# Shaping a minibinder for a UspA domain-containing protein

The target is a UspA domain-containing protein from Methanobacteriales.

Target sequence: MHKKILLPTDGSENAIKAGEHAISLADMSGAEIIILNVIDTSYLDAIPQPEVREDVDEELRNDMKNAVKKFEETIEENQCSGTCKNINFKVLLKEGNPADVILKTIDDEGIDQVIMGKSGKQGLEKFLLGRTTDKIVKESKVPVNVIS

Starting binder sequence: DEERRRRLHLLMYLIAKRFLRISKKELPPEQAKKVEKYINKLTDLFAEADDADDDKFRKIVKEFLEKAKEVLEILGPKYAEDFEEYFKEAEKAL

The predicted pose of the binder on its target:
């Protein structure tokens, strides 16, 4: 059975579905869920005007807070329904290139499995995970379950 | 190239997110609905940009900015200076 599940999340519908799957798996196995939100800072320095750069950073951080909030609400809904009882979880907030940060976190936290939402061409919220899913599936040393 | 495209992605993201926040917090519900409709169209337009060649990408960004200026007219002059700076930065990257 898997001991630690990495759950990258951007608050999207697919990420919420991935969270529900991770909760179900952790409930059955006793695994810990590591919730990871990555603020993609790869190209912020490319915006020359500092005030605009700060405005982008603010919106990215607001999206991070919303993504974490949505997962916490999902946990509360499952606990209130009696579906899951003892979910161990930890929230990690990191900055950088999402694929690189996720792959590094797999090693740093001793992750046994990744559960993540399918990347799509949906709205501007894809900026948190973007096209990261394809790279993680190709390069991960642990199993990756992509939920759509 | 890739840095320019990503810069433009971040600027369009900023514009759209700020429009959504303003529409939800400061506009009457019917006006907010109209703004959200425009933003959904902007979002769909931008989602097609990832696979576009450079000529198509530039056309998509130009259309995005044109429609974003229409949304700014709906929001009113209170917000004009902030968004004009965002438009300026996007046009510099084109």
């Amino acid at each position: 059975m898997h001991k630690k599940i990495l759950l990258p999340t951007d608050g999207s519908e697919n990420a919420i579905k991935a969270g529900e799957h991770a909760i179900s798996l952790a409930d059955m196995s006793g695994a810990e869920i590591i919730i990871l939100n990555v603020i993609d800072t790869s190209y912020l320095d490319a915006i020359p005007q500092p005030e605009v750069r700060e405005d982008v950073d603010e919106e990215l951080r607001n999206d991070m807070k919303n993504a974490v909030k949505k997962f916490e609400e999902t946990i509360e809904e499952n606990q209130c329904s009696g579906t899951c009882k003892n979910i161990n979880f930890k929230v990690l907030l990191k900055e950088g290139n999402p694929a690189d940060v996720i792959l590094k976190t797999i090693d740093d936290e001793g992750i046994d499995q990744v559960i993540m939402g399918k990347s799509g061409k949906q709205g501007l919220e894809k900026f948190l995970l973007g096209r990261t899913t394809d790279k993680i599936v190709k390069e991960s040393k642990v199993p990756v379950n992509v939920i759509s | 190239d890739e840095e320019r495209r990503r810069r433009l992605h971040l600027l369009m993201y900023l514009i759209a997110k700020r429009f959504l926040r303003i529409s939800k917090k400061e506009l009457p519900p019917e006006q907010a609905k109209k703004v959200e409709k425009y933003i959904n169209k902007l979002t769909d337009l931008f989602a097609e940009a990832d696979d576009a060649d450079d000529d198509k990408f530039r056309k998509i960004v130009k259309e995005f900015l044109e429609k974003a200026k229409e949304v700014l007219e709906i929001l009113g002059p209170k917000y004009a200076e902030d968004f004009e700076e965002y438009f300026k930065e996007a046009e510099k990257a084109l």

All structures and outcomes here are model predictions, and none has been tested experimentally.

## Helix 1 and its flanking helices

The first round made E3R/R6K in the binder, and the predicted interaction with the target suffered badly. In helix 1, E3 had rested against the target's A46, while R6 lay on the target's Y43 and formed a salt bridge with its D40. The variant could not be placed with confidence, so neither change could be singled out. The starting design remained the incumbent, the best so far.

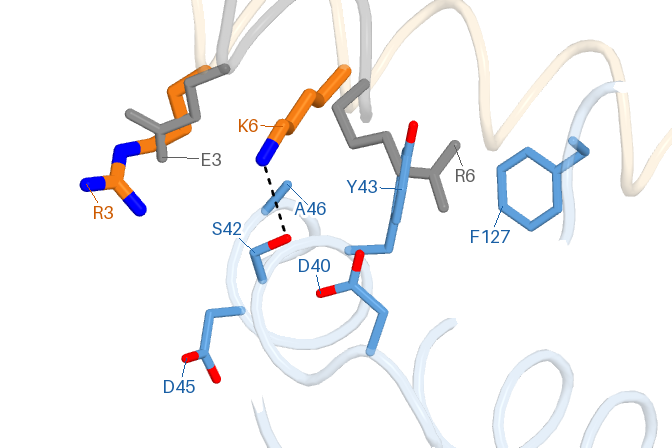
R6K and E3R near the target's D40, Y43 and A46, with old side chains in gray, new ones in orange and target residues in blue. Dashes in these pictures mark polar contacts in a single prediction; the text goes by what most predictions agree on, which may be fewer bonds.

With R7E/A47V, the modelled complex seemed more tightly bound. The binder's E7 gave up arginine's hydrogen bond to the backbone of the target's A46, but lay along its A46, I47 and P48. In binder helix 2, valine reached the target's K121 and G123, where alanine had made only glancing contact. Either closer fit may have helped, and both changes entered the incumbent.

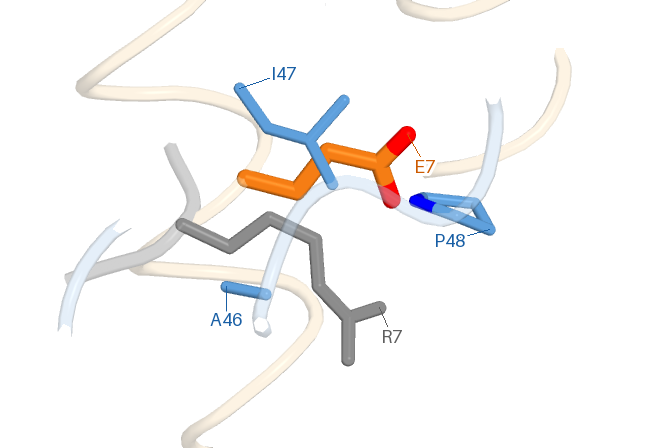
R7E beside the target's A46, I47 and P48.

What L14N/E89L produced was far weaker predicted binding, with no dependable pose. The binder's L14 had covered the target's D55 and V56, and E89, in helix 4, had hydrogen-bonded to the target's Q49. Asparagine is a poor partner for valine, and leucine's side chain cannot hydrogen-bond, so either could have been costly.

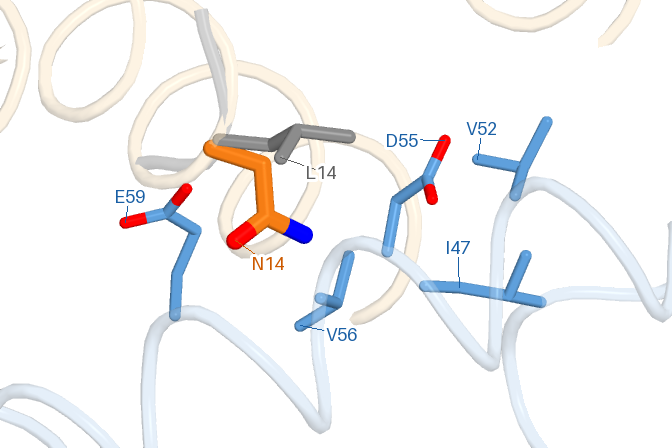
L14N, laid onto the earlier design's pose, near the target's D55 and V56.

H9A/R21N left the binder's predicted hold much looser than the incumbent's. Its H9 had leaned on the target's K126, and its R21 had paired with the target's E59. The changes removed a ring and a positive charge, but without a reliable pose their separate costs stayed unknown.

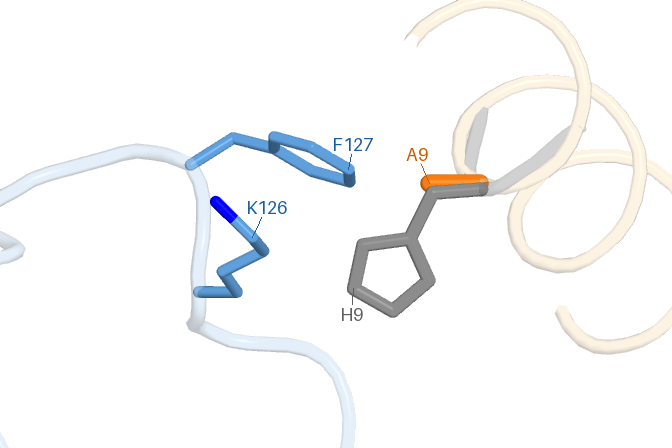
H9A, laid onto the earlier design's pose, near the target's K126 and F127.

## The middle of helix 1

Next came L10A, a predicted improvement on the incumbent. The binder's leucine had touched the target's Y43, I47 and F127, whereas alanine kept only I47. Lost contacts do not explain a gain, but alanine favors helices, and its small size may have let the surfaces settle together more comfortably. This lone change was carried forward.

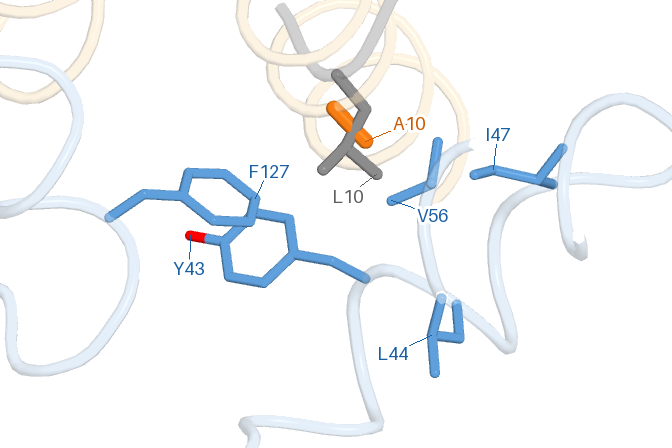
L10A among the target's Y43, I47 and F127.

Following K17N/D50W, the complex was predicted to be about equally stable. The binder's N17 replaced a salt bridge to the target's D63 with a hydrogen bond, staying against L124 but leaving E59. Its W50, in helix 2, traded a salt bridge with the target's K126 for packing on K126 and F127. The new contacts may have offset the lost charge pairs, and the incumbent stayed.

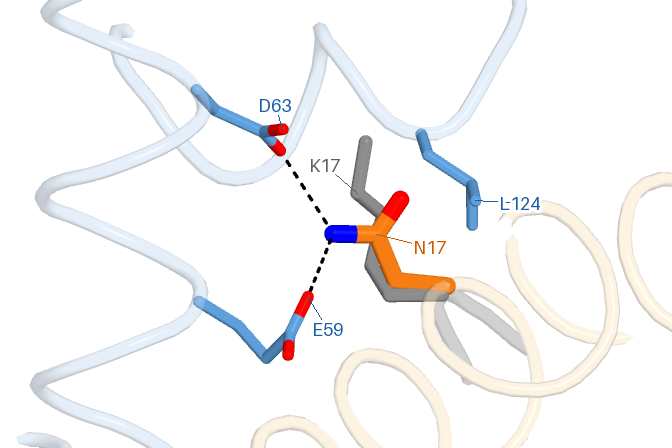
K17N near the target's E59, D63 and L124.

## Helix 1 from position 6 to position 13

Under E7P/E85N, the predicted interaction was essentially unaffected. The binder's P7 retained only the target's A46, while N85, in helix 4, found a hydrogen bond to the target's Q49. Either the lost packing on the target's I47 and P48 mattered little or gains elsewhere made up for it. The pair was not kept.

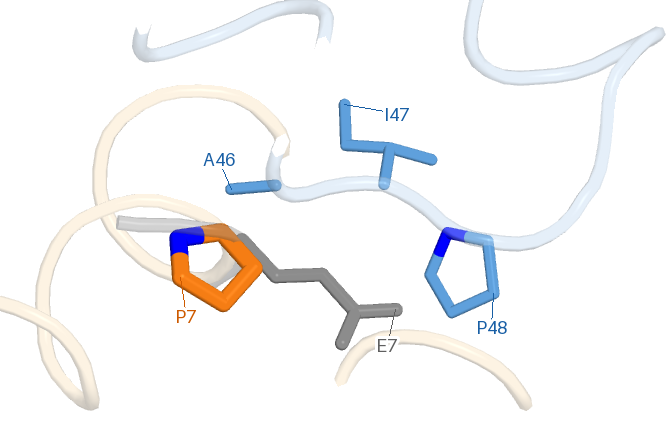
E7P beside the target's A46, I47 and P48.

With Y13H/V47Q, the computed complex seemed more loosely bound. The binder's Y13 had packed against the target's E59, L60 and L124, hydrogen-bonding to D63 and to the backbone of E59 and L60. The shorter histidine hardly reached that surface. Binder Q47 added hydrogen bonds to the target's backbone from K121 to G123, so losing tyrosine's reach looked the likelier cause, though it was not tested alone.

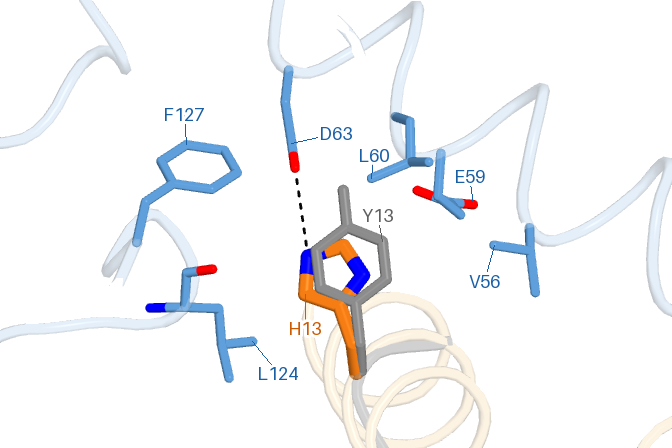
Y13H near the target's E59, L60, D63 and L124.

E7M/H9R produced essentially unaltered predicted binding. The binder's M7 kept the target's A46 and P48, while R9 settled against the target's Y43 and F127, which histidine had only brushed, and hydrogen-bonded to F127's backbone. Meanwhile binder F46 lost touch with the target's L124. The exchange brought no net benefit, and the incumbent stood.

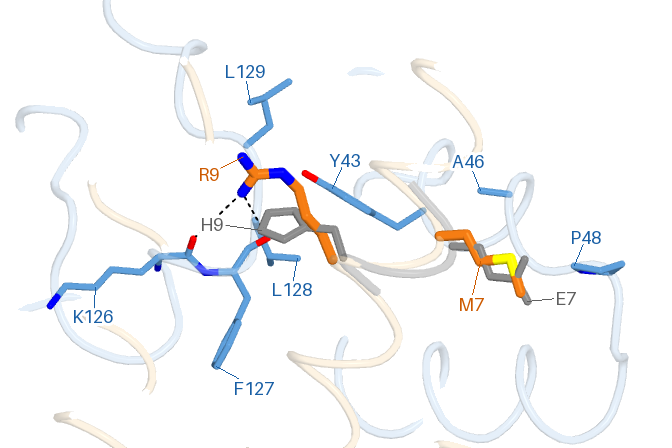
E7M and H9R near the target's Y43, A46, P48 and F127.

R6S/E7Y loosened the binder's modelled hold. Serine was too short to take over from the binder's R6 against the target's S42 and Y43, and Y7 kept the target's I47 and P48 but left A46. Lost reach at position 6, added bulk at position 7, or both could have been responsible.

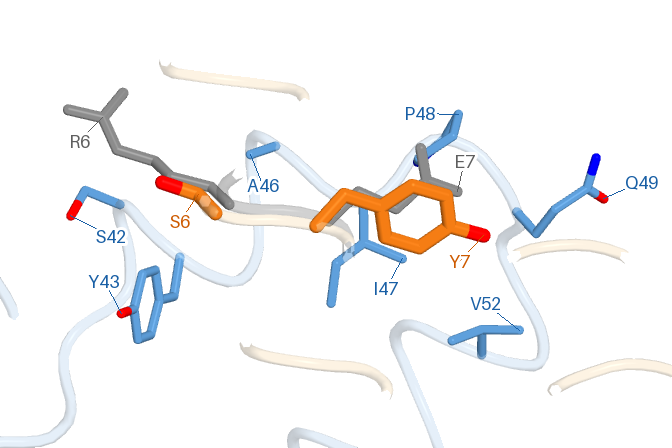
E7Y and R6S near the target's S42, Y43, I47 and P48.

E7W on its own was a large predicted regression from the incumbent. Tryptophan left the target's A46 and spread across its I47, P48, Q49 and V52, while binder Y13 lost its hydrogen bond to the backbone of the target's E59. The big ring may have nudged helix 1 out of its preferred seat. That would fit the setback with tyrosine and the tolerance of proline and flexible methionine.

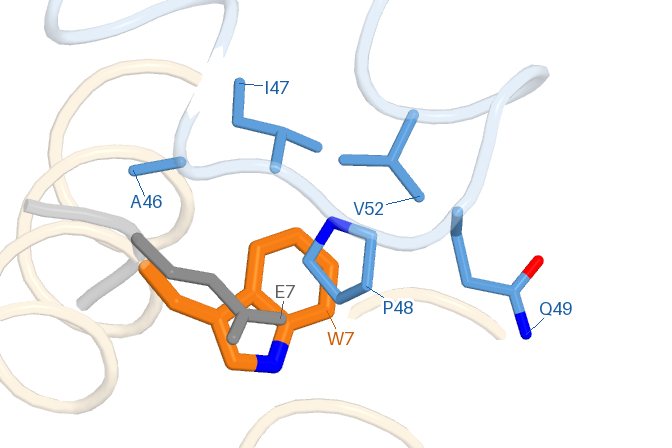
E7W beside the target's stretch from A46 to V52.

## Helix 2 and the length of helix 1

Following V47Y/E89M, the modelled complex was less stable. The binder's V47 had sat against the target's Q122 and G123, whereas tyrosine reached over to F127 and hydrogen-bonded to the backbone of K126 and F127. Binder M89 touched the target's Q49 and V52 but lost the hydrogen bond to Q49. That missing bond, or tyrosine's departure from valine's seat, may have outweighed the new contacts.

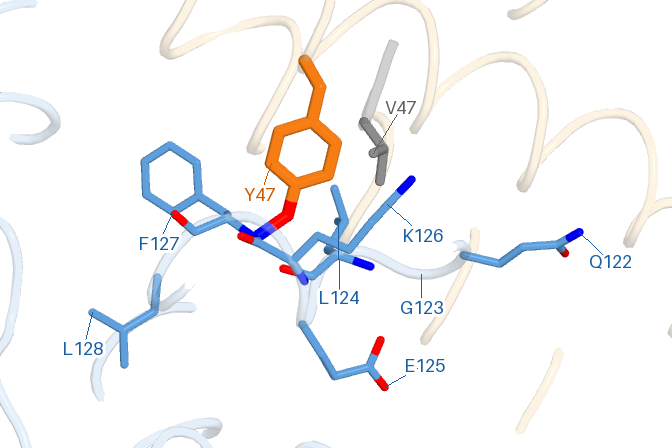
V47Y near the target's Q122, G123, K126 and F127.

With A16P/K17R, the predicted interaction suffered. The binder's R17 preserved the salt bridge to the target's D63, but neither it nor P16 held on to the target's L124. Contacts also shifted around binder positions 3 to 7. Proline in mid-helix breaks backbone hydrogen bonding, so a distorted helix 1 was a plausible, unproven explanation.

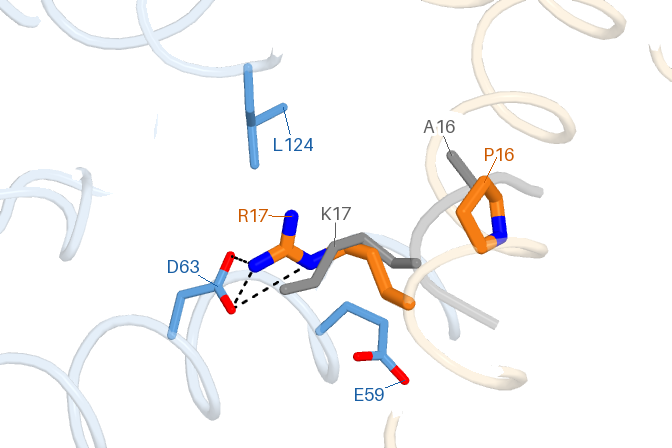
K17R and A16P near the target's E59, D63 and L124.

With A10V/R18Q, the complex seemed far more loosely bound in the model, which found no trustworthy arrangement. The binder's R18 had formed salt bridges with the target's D55, E58 and E59, an acidic patch that neutral glutamine cannot balance. Valine also put bulk back opposite the target's I47, where alanine had beaten leucine. Both were reasonable suspects.

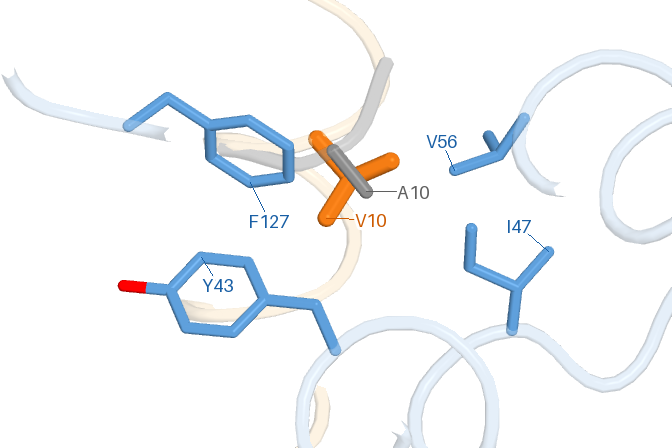
A10V among the target's Y43, I47, V56 and F127.

What R6K/L11I produced was tighter predicted binding, and the pair joined the incumbent. The binder's K6 kept arginine's packing on the target's S42 and Y43 and added a hydrogen bond to S42. Its I11, like the leucine before, only grazed the target's V52. Elsewhere, binder A10 reached the target's V56, and binder E85 hydrogen-bonded to the target's Q49.

Lysine's new bond may have helped, though neither change was isolated. R6K had also appeared in the first round, which suggested that E3R or the earlier background had caused that setback.

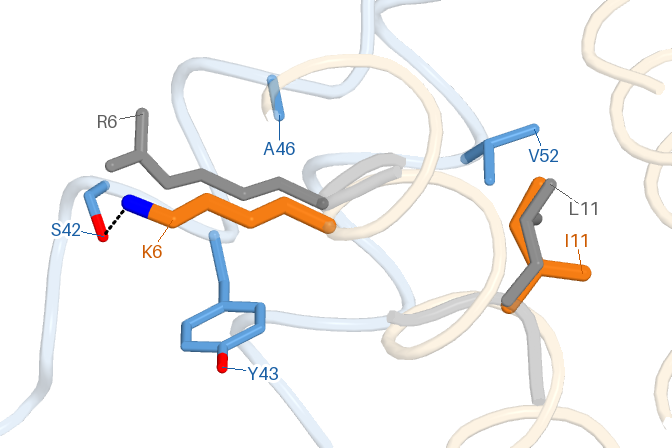
R6K and L11I near the target's S42, Y43 and V52.

K17I/D51A left the predicted hold far looser, with no convincing pose. The binder's K17 had paired with the target's D63, and its D51 with the target's R131, and both replacements were nonpolar. Since asparagine had been tolerated at position 17 alongside D50W, a polar partner for D63 may matter more than charge itself. Losing D51 could equally have been decisive.

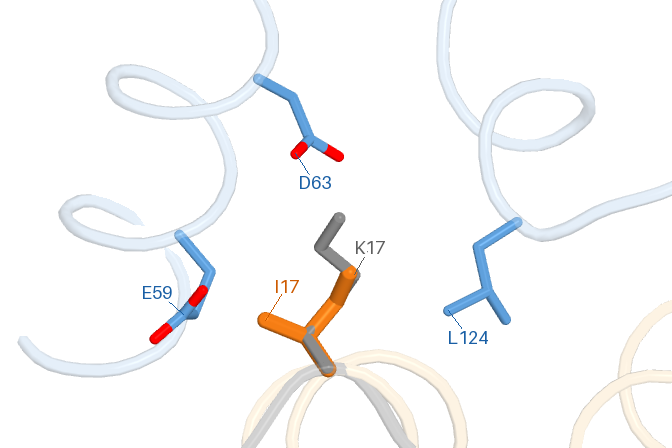
K17I, laid onto the earlier design's pose, near the target's E59, D63 and L124.

## What the target wants from a binder

The best design carried R6K/R7E/L10A/L11I/A47V. It was predicted to bind far better than the starting design, with a confidently modelled interface.

Final binder sequence: DEERRKELHAIMYLIAKRFLRISKKELPPEQAKKVEKYINKLTDLFVEADDADDDKFRKIVKEFLEKAKEVLEILGPKYAEDFEEYFKEAEKAL

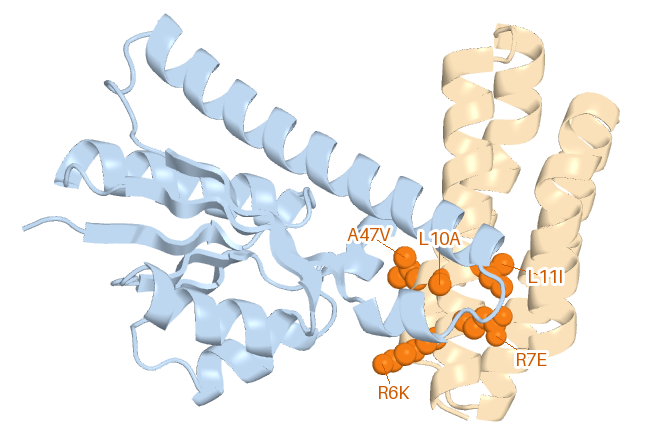
The whole final complex, with the target in pale blue, the binder in pale orange and side chains that differ from the start as orange spheres.

The predictions favor a binder whose helix 1 carries most of the interface. Tyrosine at position 13 spans the target's L60, D63, L124 and F127, with leucine at 14 covering V56 and alanine at 16 against L124. Binder K17, R18 and R21 answer the target's acidic D55, E58, E59 and D63. Support for these residues comes from contacts and paired changes, so their individual worth is uncertain.

Toward the start of that helix, the models favor alanine at position 10, a long, basic side chain at 6 for the target's S42 and Y43, and a non-aromatic residue such as glutamate at 7. In helix 2, the best design places F46 against the target's L124 and F127, compact V47 against its G123, and acidic D50 and D51 opposite its K126 and R131. Helix 4 offers polar E85 and E89 to the target's Q49, and Y86 to its V52 and D55.

The predictions argue most directly against tryptophan at binder position 7 and leucine at 10. More tentatively, they discourage proline in the middle of helix 1, shortening Y13, making position 14 polar, enlarging V47, and stripping charge from R18, R21 or D51. For this target, they favor a comfortable fit over simply touching more surface.